The target is translation initiation factor 2 subunit beta, or possibly one domain of it.

Target sequence: MDLKNYDDLLDEAYNKIPENVKQSSRFEIPNVKLRYEGKNTYITNFNKIIDTLNRSRKHFIGIFLKNVGTMGEIRGNQLFLKSRFKHTVLDRLIKEYAKEYILCNVCNKPDTRITKEGRKQVLKCTACGARTEIKEK

Starting minibinder sequence: SPPSMEDFSENQQRDIRKAAREIAAVVRDPSLSERDKLDSIVAILLKYPFKNLYMVVRMLKILVKELLNQ

Predicted complex (target, then binder):
């Protein structure tokens, strides 16, 4: 039932997988796809964007909505924004989020996680091992 | 620090939970040799569109361990 080596079995399985599959070899954030409804905007491909960013919806929305400067919420698989926005504005803000909270400052790979170390948030890169502080304005 | 499900998107969380249940079932199957279990787990890891497989595997170790202890 419980094998002493199930961790070892999972590690062995992971080690058999080609390195390019293990690491994100390409990090391309999809451009937003928008639908306008009255004076409001829906980002219709929100789930694809979140999957690429590999962060929780809560973390992304907390930062993104503050930077956009409007009310918004998840509605189904889409992100609702209370105002009209151009593609270029939203694409830029998503790229700025990725630059600050996802991409490693040393190797530029997206294989990172955010951890708290004391009172500070730290971006820890699993590809190169770099640790850089995330400062919130 | 251990990984948390909140580190993953909701779609990734759903896929991780499915993969964990499938891996637990493979581990428990007495008809499978260790070679067959290994091959099955590799197939499960490749079946889903995981992007950061290292972090996913770390999370799966936790979830499968919990399922096996039930």
């Amino acid at each position: 039932m419980d094998l002493k080596n199930y961790d070892d079995l999972l590690d062995e399985a992971y080690n058999k997988i080609p390195e390019n599959v293990k690491q994100s070899s390409r990090f391309e954030i999809p451009n937003v796809k928008l639908r306008y409804e009255g004076k409001n905007t829906y980002i219709t491909n929100f789930n694809k964007i979140i999957d690429t960013l590999n962060r929780s919806r809560k973390h992304f929305i907390g930062i993104f909505l503050k930077n956009v400067g409007t009310m918004g919420e998840i509605r189904g698989n889409q992100l609702f924004l209370k105002s009209r926005f151009k593609h270029t504005v939203l694409d830029r803000l998503i790229k700025e989020y990725a630059k600050e909270y996802i991409l490693c400052n040393v190797c530029n790979k997206p294989d990172t996680r955010i951890t708290k170390e004391g009172r500070k948030q730290v971006l820890k890169c699993t590809a190169c091992g770099a640790r850089t502080e995330i400062k919130e304005k | 620090s251990p990984p948390s499900m909140e580190d993953f998107s909701e779609n990734q969380q759903r896929d991780i939970r499915k993969a964990a249940r499938e891996i637990a079932a493979v581990v428990r199957d007495p008809s499978l040799s260790e070679r067959d279990k290994l091959d099955s787990i590799v197939a499960i890891l490749l079946k889903y569109p995981f992007k950061n497989l290292y972090m996913v595997v770390r999370m799966l170790k936790i979830l499968v361990k919990e399922l096996l202890n039930q």

All structures and effects on binding described here come from prediction, so they are presumably reasonable estimates, but none has been measured.

## Candidate 1: L38F

Leu38, in the binder's second helix, lies against Leu9, Glu12, Ala13 and Lys16 of a target helix. Its mutation to phenylalanine is predicted to be harmful, so the starting design remains the incumbent, the best design so far. The candidate cannot be placed reliably on the target, perhaps because a rigid aromatic ring is too bulky between the helices.

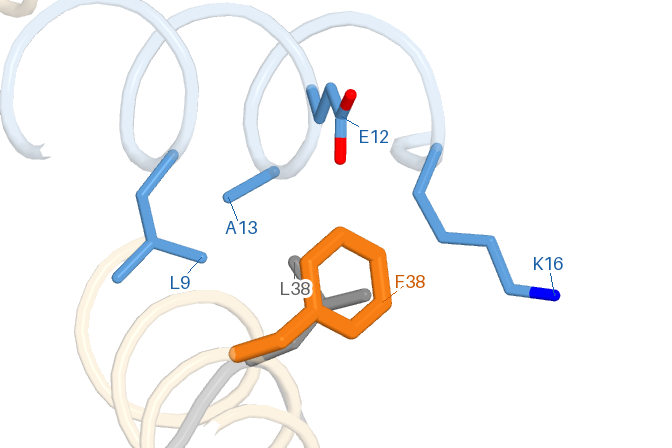
L38F, with the old side chain in gray, the new one in orange, and target residues Leu9, Glu12, Ala13 and Lys16 in blue. Here and below, any dashes link polar atoms that lie close in one sampled model; the text follows the consensus of the predictions, so the two can differ.

## Candidate 2: L68I

Leu68, near the end of the binder's third helix, rests on target Tyr6. Isoleucine here is predicted to be harmless but no improvement, and is not kept. It meets the same ring, as might be expected of an equally large hydrophobic side chain.

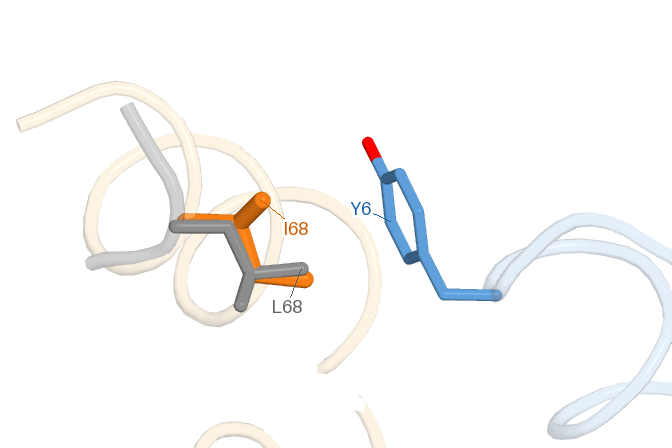
L68I beside target Tyr6.

## Candidate 3: S1G

The binder's N-terminal Ser1 only grazes target Arg113 and Thr115. The calculation is indifferent to glycine, and the incumbent stands. Gly1 forms a backbone hydrogen bond to Arg113, which requires no side chain.

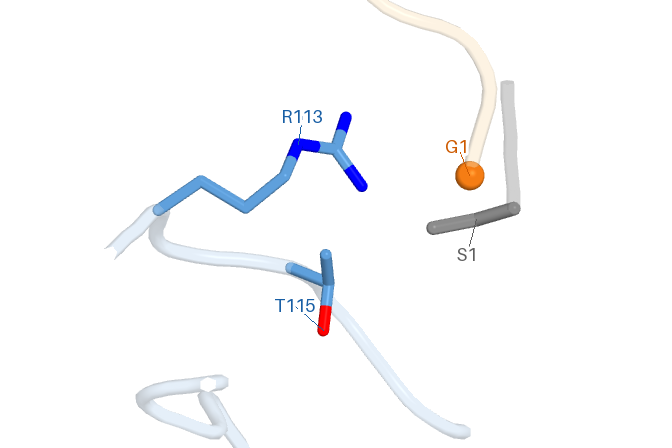
S1G with target Arg113 and Thr115.

## Candidate 4: E34R

Glu34, in the binder's second helix, hydrogen-bonds to target Asn5. Reversing its charge is predicted to be tolerated, without a gain that would displace the incumbent. Arg34 lies against target Leu9 and forms a salt bridge with Glu12, apparently trading one modest interaction for others of similar worth.

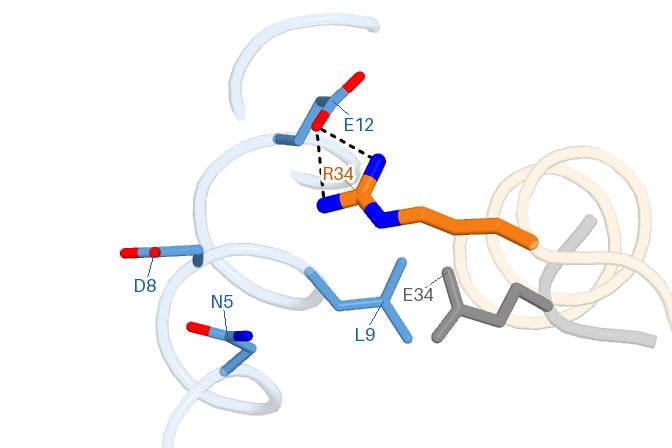
E34R near target Asn5, Asp8, Leu9 and Glu12.

## Candidate 5: L46F

Further along that helix, binder Leu46 contacts target Ile17. Phenylalanine is disfavored by the calculation and is dropped. No dependable arrangement of the complex emerges, which suggests that this hydrophobic contact depends on shape and suits leucine better than a broad, flat ring.

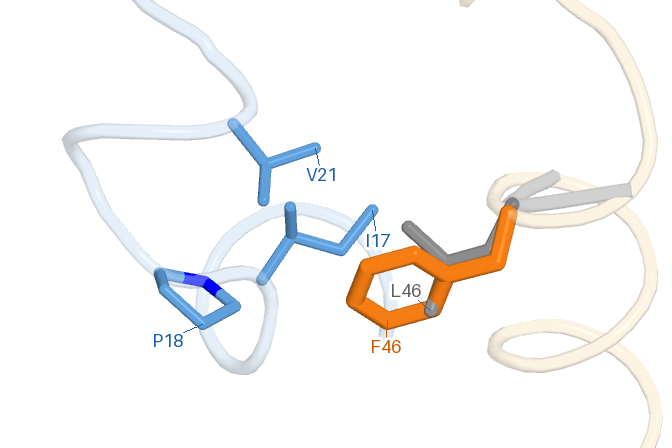
L46F with target Ile17, Pro18 and Val21.

## Candidate 6: K65D

Lys65, in the binder's third helix, lies along target Tyr6. Aspartate is computed to be neutral, leaving the incumbent in place. Asp65 stays against the tyrosine and adds a hydrogen bond to it. Elsewhere, binder Ile23 replaces Val57 against target Leu10, and binder Lys61 reaches target Asp7. These exchanges seem to balance out.

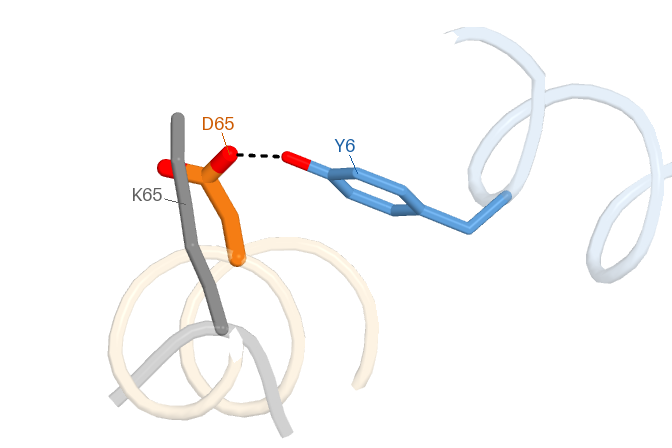
K65D beside target Tyr6.

## Candidate 7: V27L

Val27, in the binder's first helix, makes only glancing contact with target Met1. Leucine is predicted to leave binding about the same and is not adopted. The longer side chain reaches target Tyr6, and binder Lys61 meets target Asp7, but binder Val57 loses target Leu10, possibly offsetting the gains.

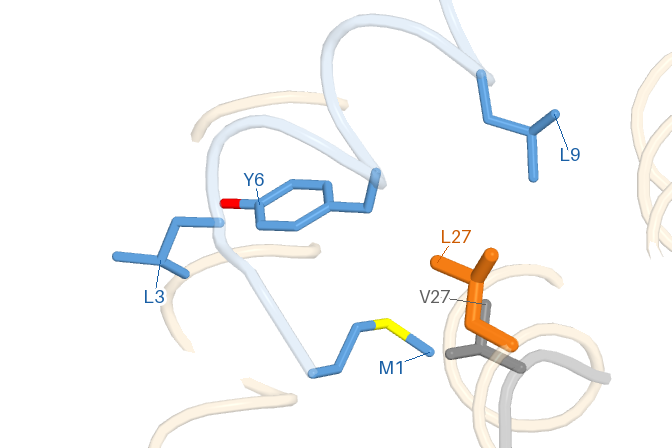
V27L among target Met1, Leu3, Tyr6 and Leu9.

## Candidate 8: L45V

Leu45, in the binder's second helix, covers target Ala13 and Ile17. Shortening it to valine is predicted to weaken binding, so leucine stays. The candidate's position on the target becomes uncertain. Valine probably cannot fill the space over the small alanine, and its β-branching is also less suited to a helix.

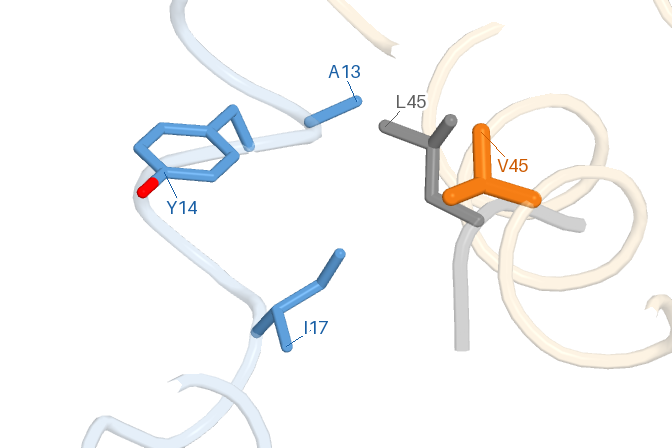
L45V facing target Ala13, Tyr14 and Ile17.

## Candidate 9: I41N

One turn earlier, binder Ile41 sits against target Leu9 and Ala13. Asparagine is predicted to be tolerated, though the incumbent is retained. Asn41 hardly reaches either residue, while binder Asn52 gains contact with target Asp111. The surrounding leucines may suffice to hold the helix in place.

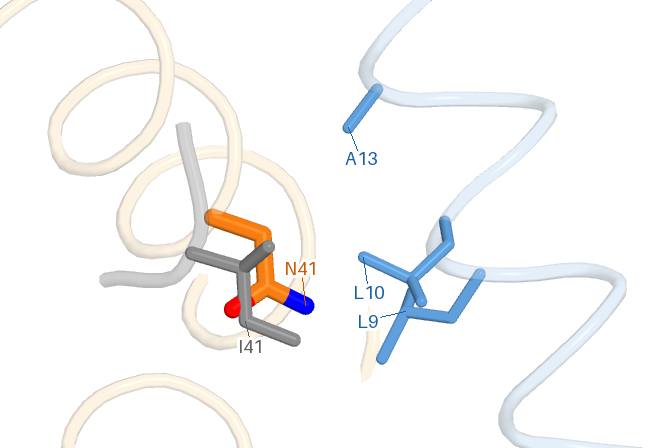
I41N with target Leu9, Leu10 and Ala13.

## Candidate 10: Y54K

Tyr54, early in the binder's third helix, touches target Tyr14 and Thr126. Mutation to lysine is predicted to strengthen binding, and this candidate becomes the incumbent. Lys54 keeps only the Tyr14 contact, but others appear: binder Ser9 meets target Asn54, binder Glu10 hydrogen-bonds to the backbone of target Arg57, and binder Asn52 meets target Asp111. A slender, flexible chain may preserve packing on Tyr14 while letting the binder settle more closely elsewhere.

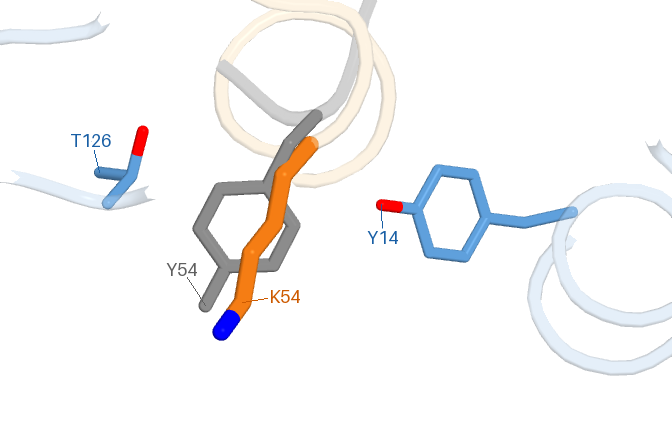
Y54K with target Tyr14 and Thr126.

## Candidate 11: M55L

In the new incumbent, the neighboring Met55 lies against target Arg113 and Thr126. Leucine is computed to be favorable and is carried forward with Y54K. It keeps both partners, while binder Asn11 hydrogen-bonds to target Asp51, binder Asn52 touches Thr126, and binder Leu53 loses target Ile17. The less flexible leucine may supply the same packing at a smaller entropic cost.

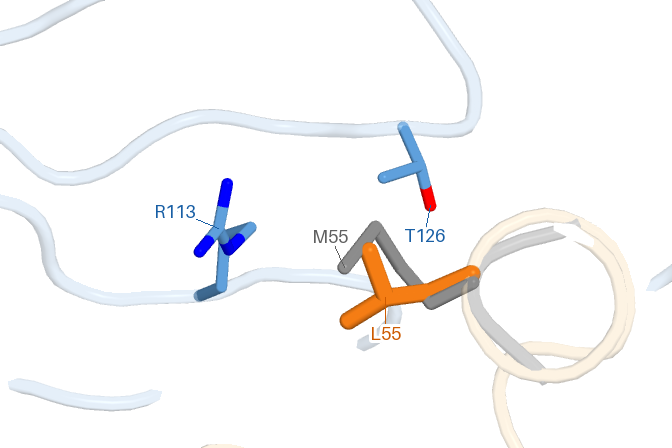
M55L against target Arg113 and Thr126.

## Candidate 12: K54A

Binder Lys54, which rests on target Tyr14, is now cut back to alanine. The mutation is predicted to be severely damaging, and lysine is retained. Ala54 scarcely reaches the ring. Binder Asp7 loses its packing on target Arg113, Glu10 its bond to the target Arg57 backbone, and Asn52 its contact with target Thr126. Binder Leu53 regains target Ile17 and Lys65 pairs with target Asp7, evidently without compensating. Lysine's advantage over tyrosine thus seems to involve reach as well as reduced bulk.

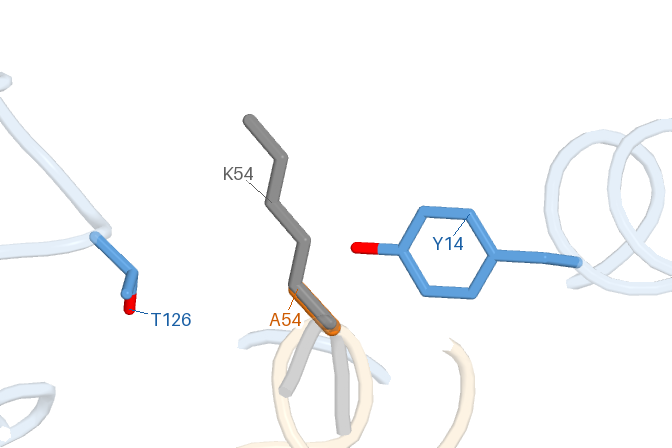
K54A with target Tyr14 and Thr126.

## Candidate 13: E34N

Binder Glu34 by now only brushes target Met1. Asparagine is predicted to make no real difference and is not kept. It makes marginal contact with target Leu3 and Leu9. With acidic, basic and neutral residues all accepted, this position appears peripheral.

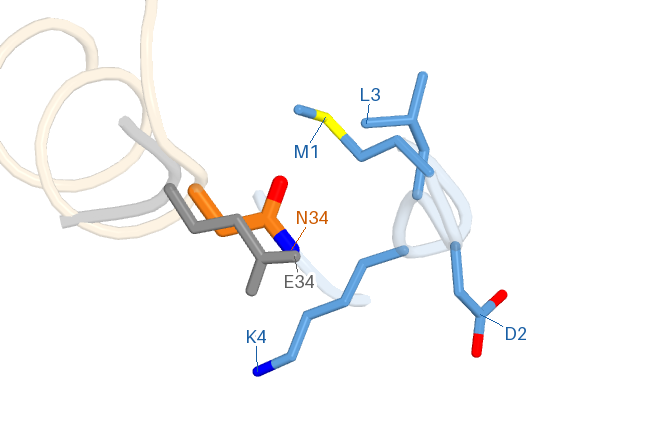
E34N near target Met1, Asp2, Leu3 and Lys4.

## Candidate 14: L68S

Binder Leu68, still against target Tyr6, is replaced by a small polar serine. This is predicted to be harmless, and the incumbent is unchanged. Ser68 leaves the tyrosine and just skims target Leu3, while binder Asn11 loses its hydrogen bond to target Asp51. Packing at this end of the helix seems dispensable.

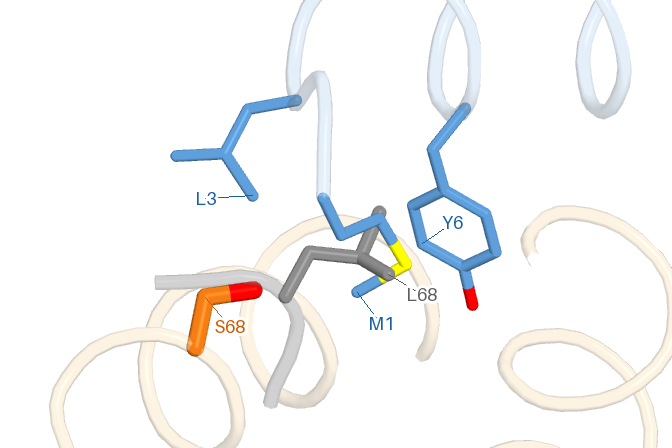
L68S with target Met1, Leu3 and Tyr6.

## Candidate 15: P49K

Pro49, in the loop between the binder's second and third helices, has no persistent contact with the target. Lysine is predicted to be advantageous and joins Y54K/M55L in the incumbent. It makes no lasting contact either, and binder Asn52 loses target Thr126, so the contacts do not explain the gain. Removing proline's backbone constraint might help the loop.

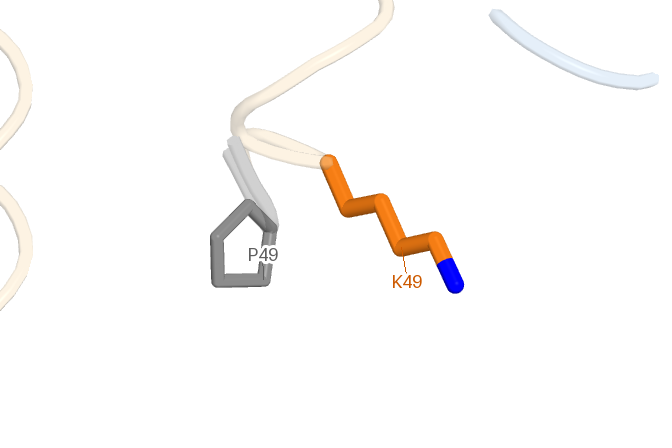
P49K, with no target residue close enough to be drawn.

## Candidate 16: S9Q

Ser9, just before the binder's first helix, nestles against target Ile50 and Asn54, with a backbone hydrogen bond to the latter. Glutamine is strongly disfavored by the calculation and is discarded. The model finds no convincing way to seat this candidate. The longer side chain probably crowds a close approach, and serine may also help by capping the helix.

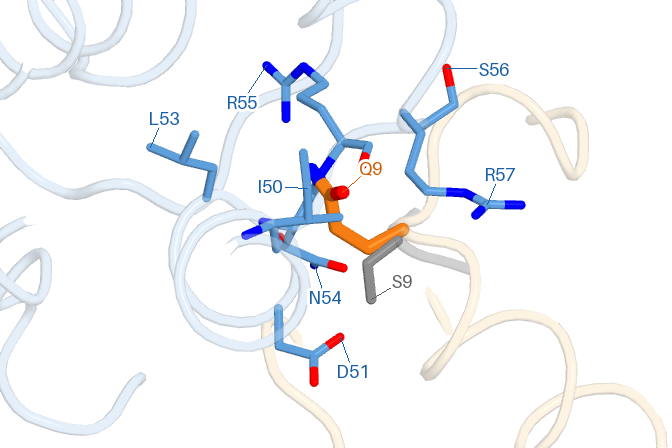
S9Q laid onto the earlier design's pose, with target Ile50, Asp51 and Leu53 through Arg57.

## Candidate 17: K51F

Lys51, in the binder loop before the third helix, contacts target Thr52 and Asn54. Phenylalanine is computed to be highly unfavorable, so the incumbent holds. The ring lies instead against target Phe27 and Pro110. Binder Glu10 loses target Ser56 and its bond to the Arg57 backbone, and binder Leu55 loses target Thr126. The new hydrophobic contact may draw the binder away from a better overall fit.

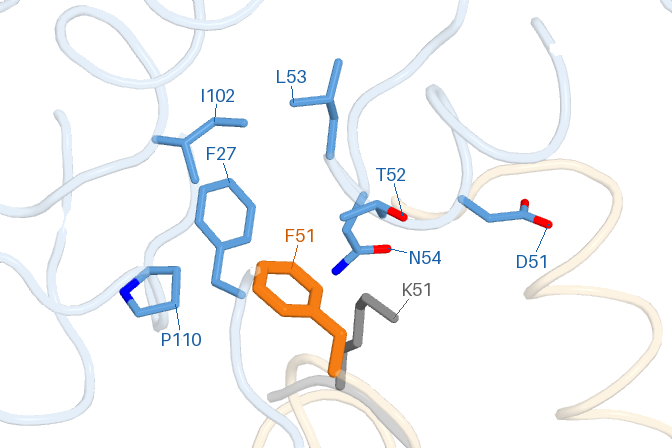
K51F among target residues including Phe27, Thr52, Asn54 and Pro110.

## Candidate 18: V27I

In the incumbent, binder Val27 contacts both Met1 and Tyr6 of the target. Isoleucine is computed to be neutral and is not adopted. It keeps only Tyr6. As with leucine earlier, a slightly larger aliphatic group seems to add little here.

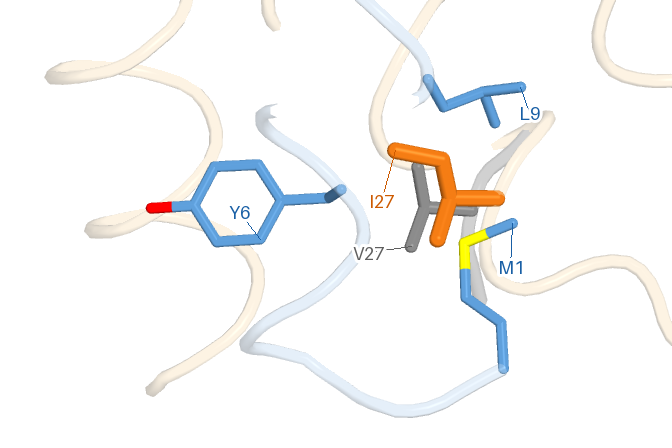
V27I with target Met1, Tyr6 and Leu9.

## Candidate 19: D7E

Asp7, in the binder's N-terminal loop, lies against target Arg113 and forms a salt bridge with it. Lengthening it to glutamate is predicted to weaken binding greatly, and aspartate stays. The salt bridge survives, but the packing does not. Binder Glu10 loses target Ser56 and the Arg57 backbone bond, and binder Asn11 its bond to target Asp51. New contacts, from binder Lys51 to Asp51 and binder Asn52 to target Thr126, do not make up for this. The extra methylene probably shifts the loop out of register.

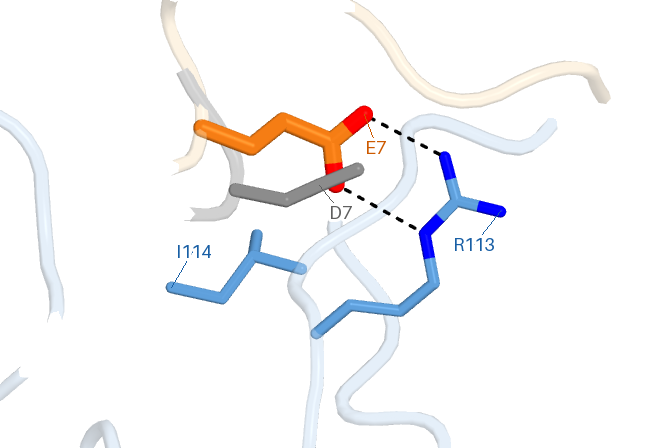
D7E with target Arg113 and Ile114.

## The final design and the target's preferences

The best design overall carries P49K/Y54K/M55L. The calculation favors it by a wide margin over the start and models its interface with confidence.

Final sequence: SPPSMEDFSENQQRDIRKAAREIAAVVRDPSLSERDKLDSIVAILLKYKFKNLKLVVRMLKILVKELLNQ

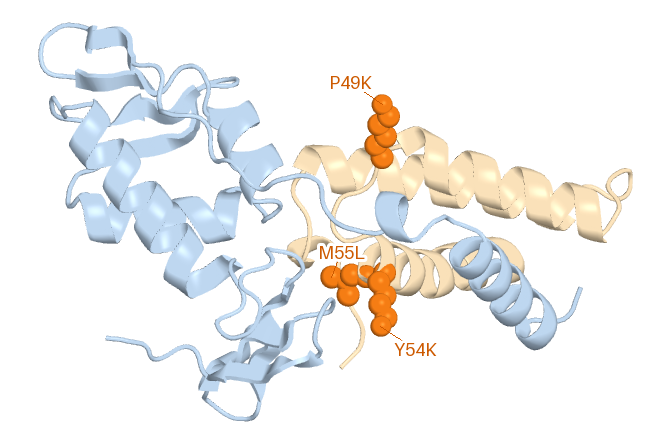
The final complex, with the target in pale blue, the binder in pale orange, and side chains that differ from the start as orange spheres.

Along the target helix from Leu9 to Ile17, the predictions favor well-fitted aliphatic side chains: leucine at binder positions 38, 45 and 46, rather than phenylalanine at 38 or 46 or valine at 45. Target Tyr14 is best met by a long, slender residue at binder position 54, where lysine is preferred to tyrosine and greatly to alanine. Leucine at binder position 55 suits target Arg113 and Thr126, and lysine is preferred to proline at 49, for reasons that remain unclear.

The polar part of the interface appears to depend on exact spacing. The predictions favor the short acid Asp7 against target Arg113, the small Ser9 against target Ile50 and Asn54, and Lys51 beside target Thr52 and Asn54. Lengthening the first two or placing phenylalanine at the third is best avoided, as is disturbing the bond from binder Glu10 to the target Arg57 backbone, whose loss repeatedly accompanies large predicted setbacks. Binder positions 1, 27, 34, 41, 65 and 68 accept the substitutions tried, but offer no predicted gain.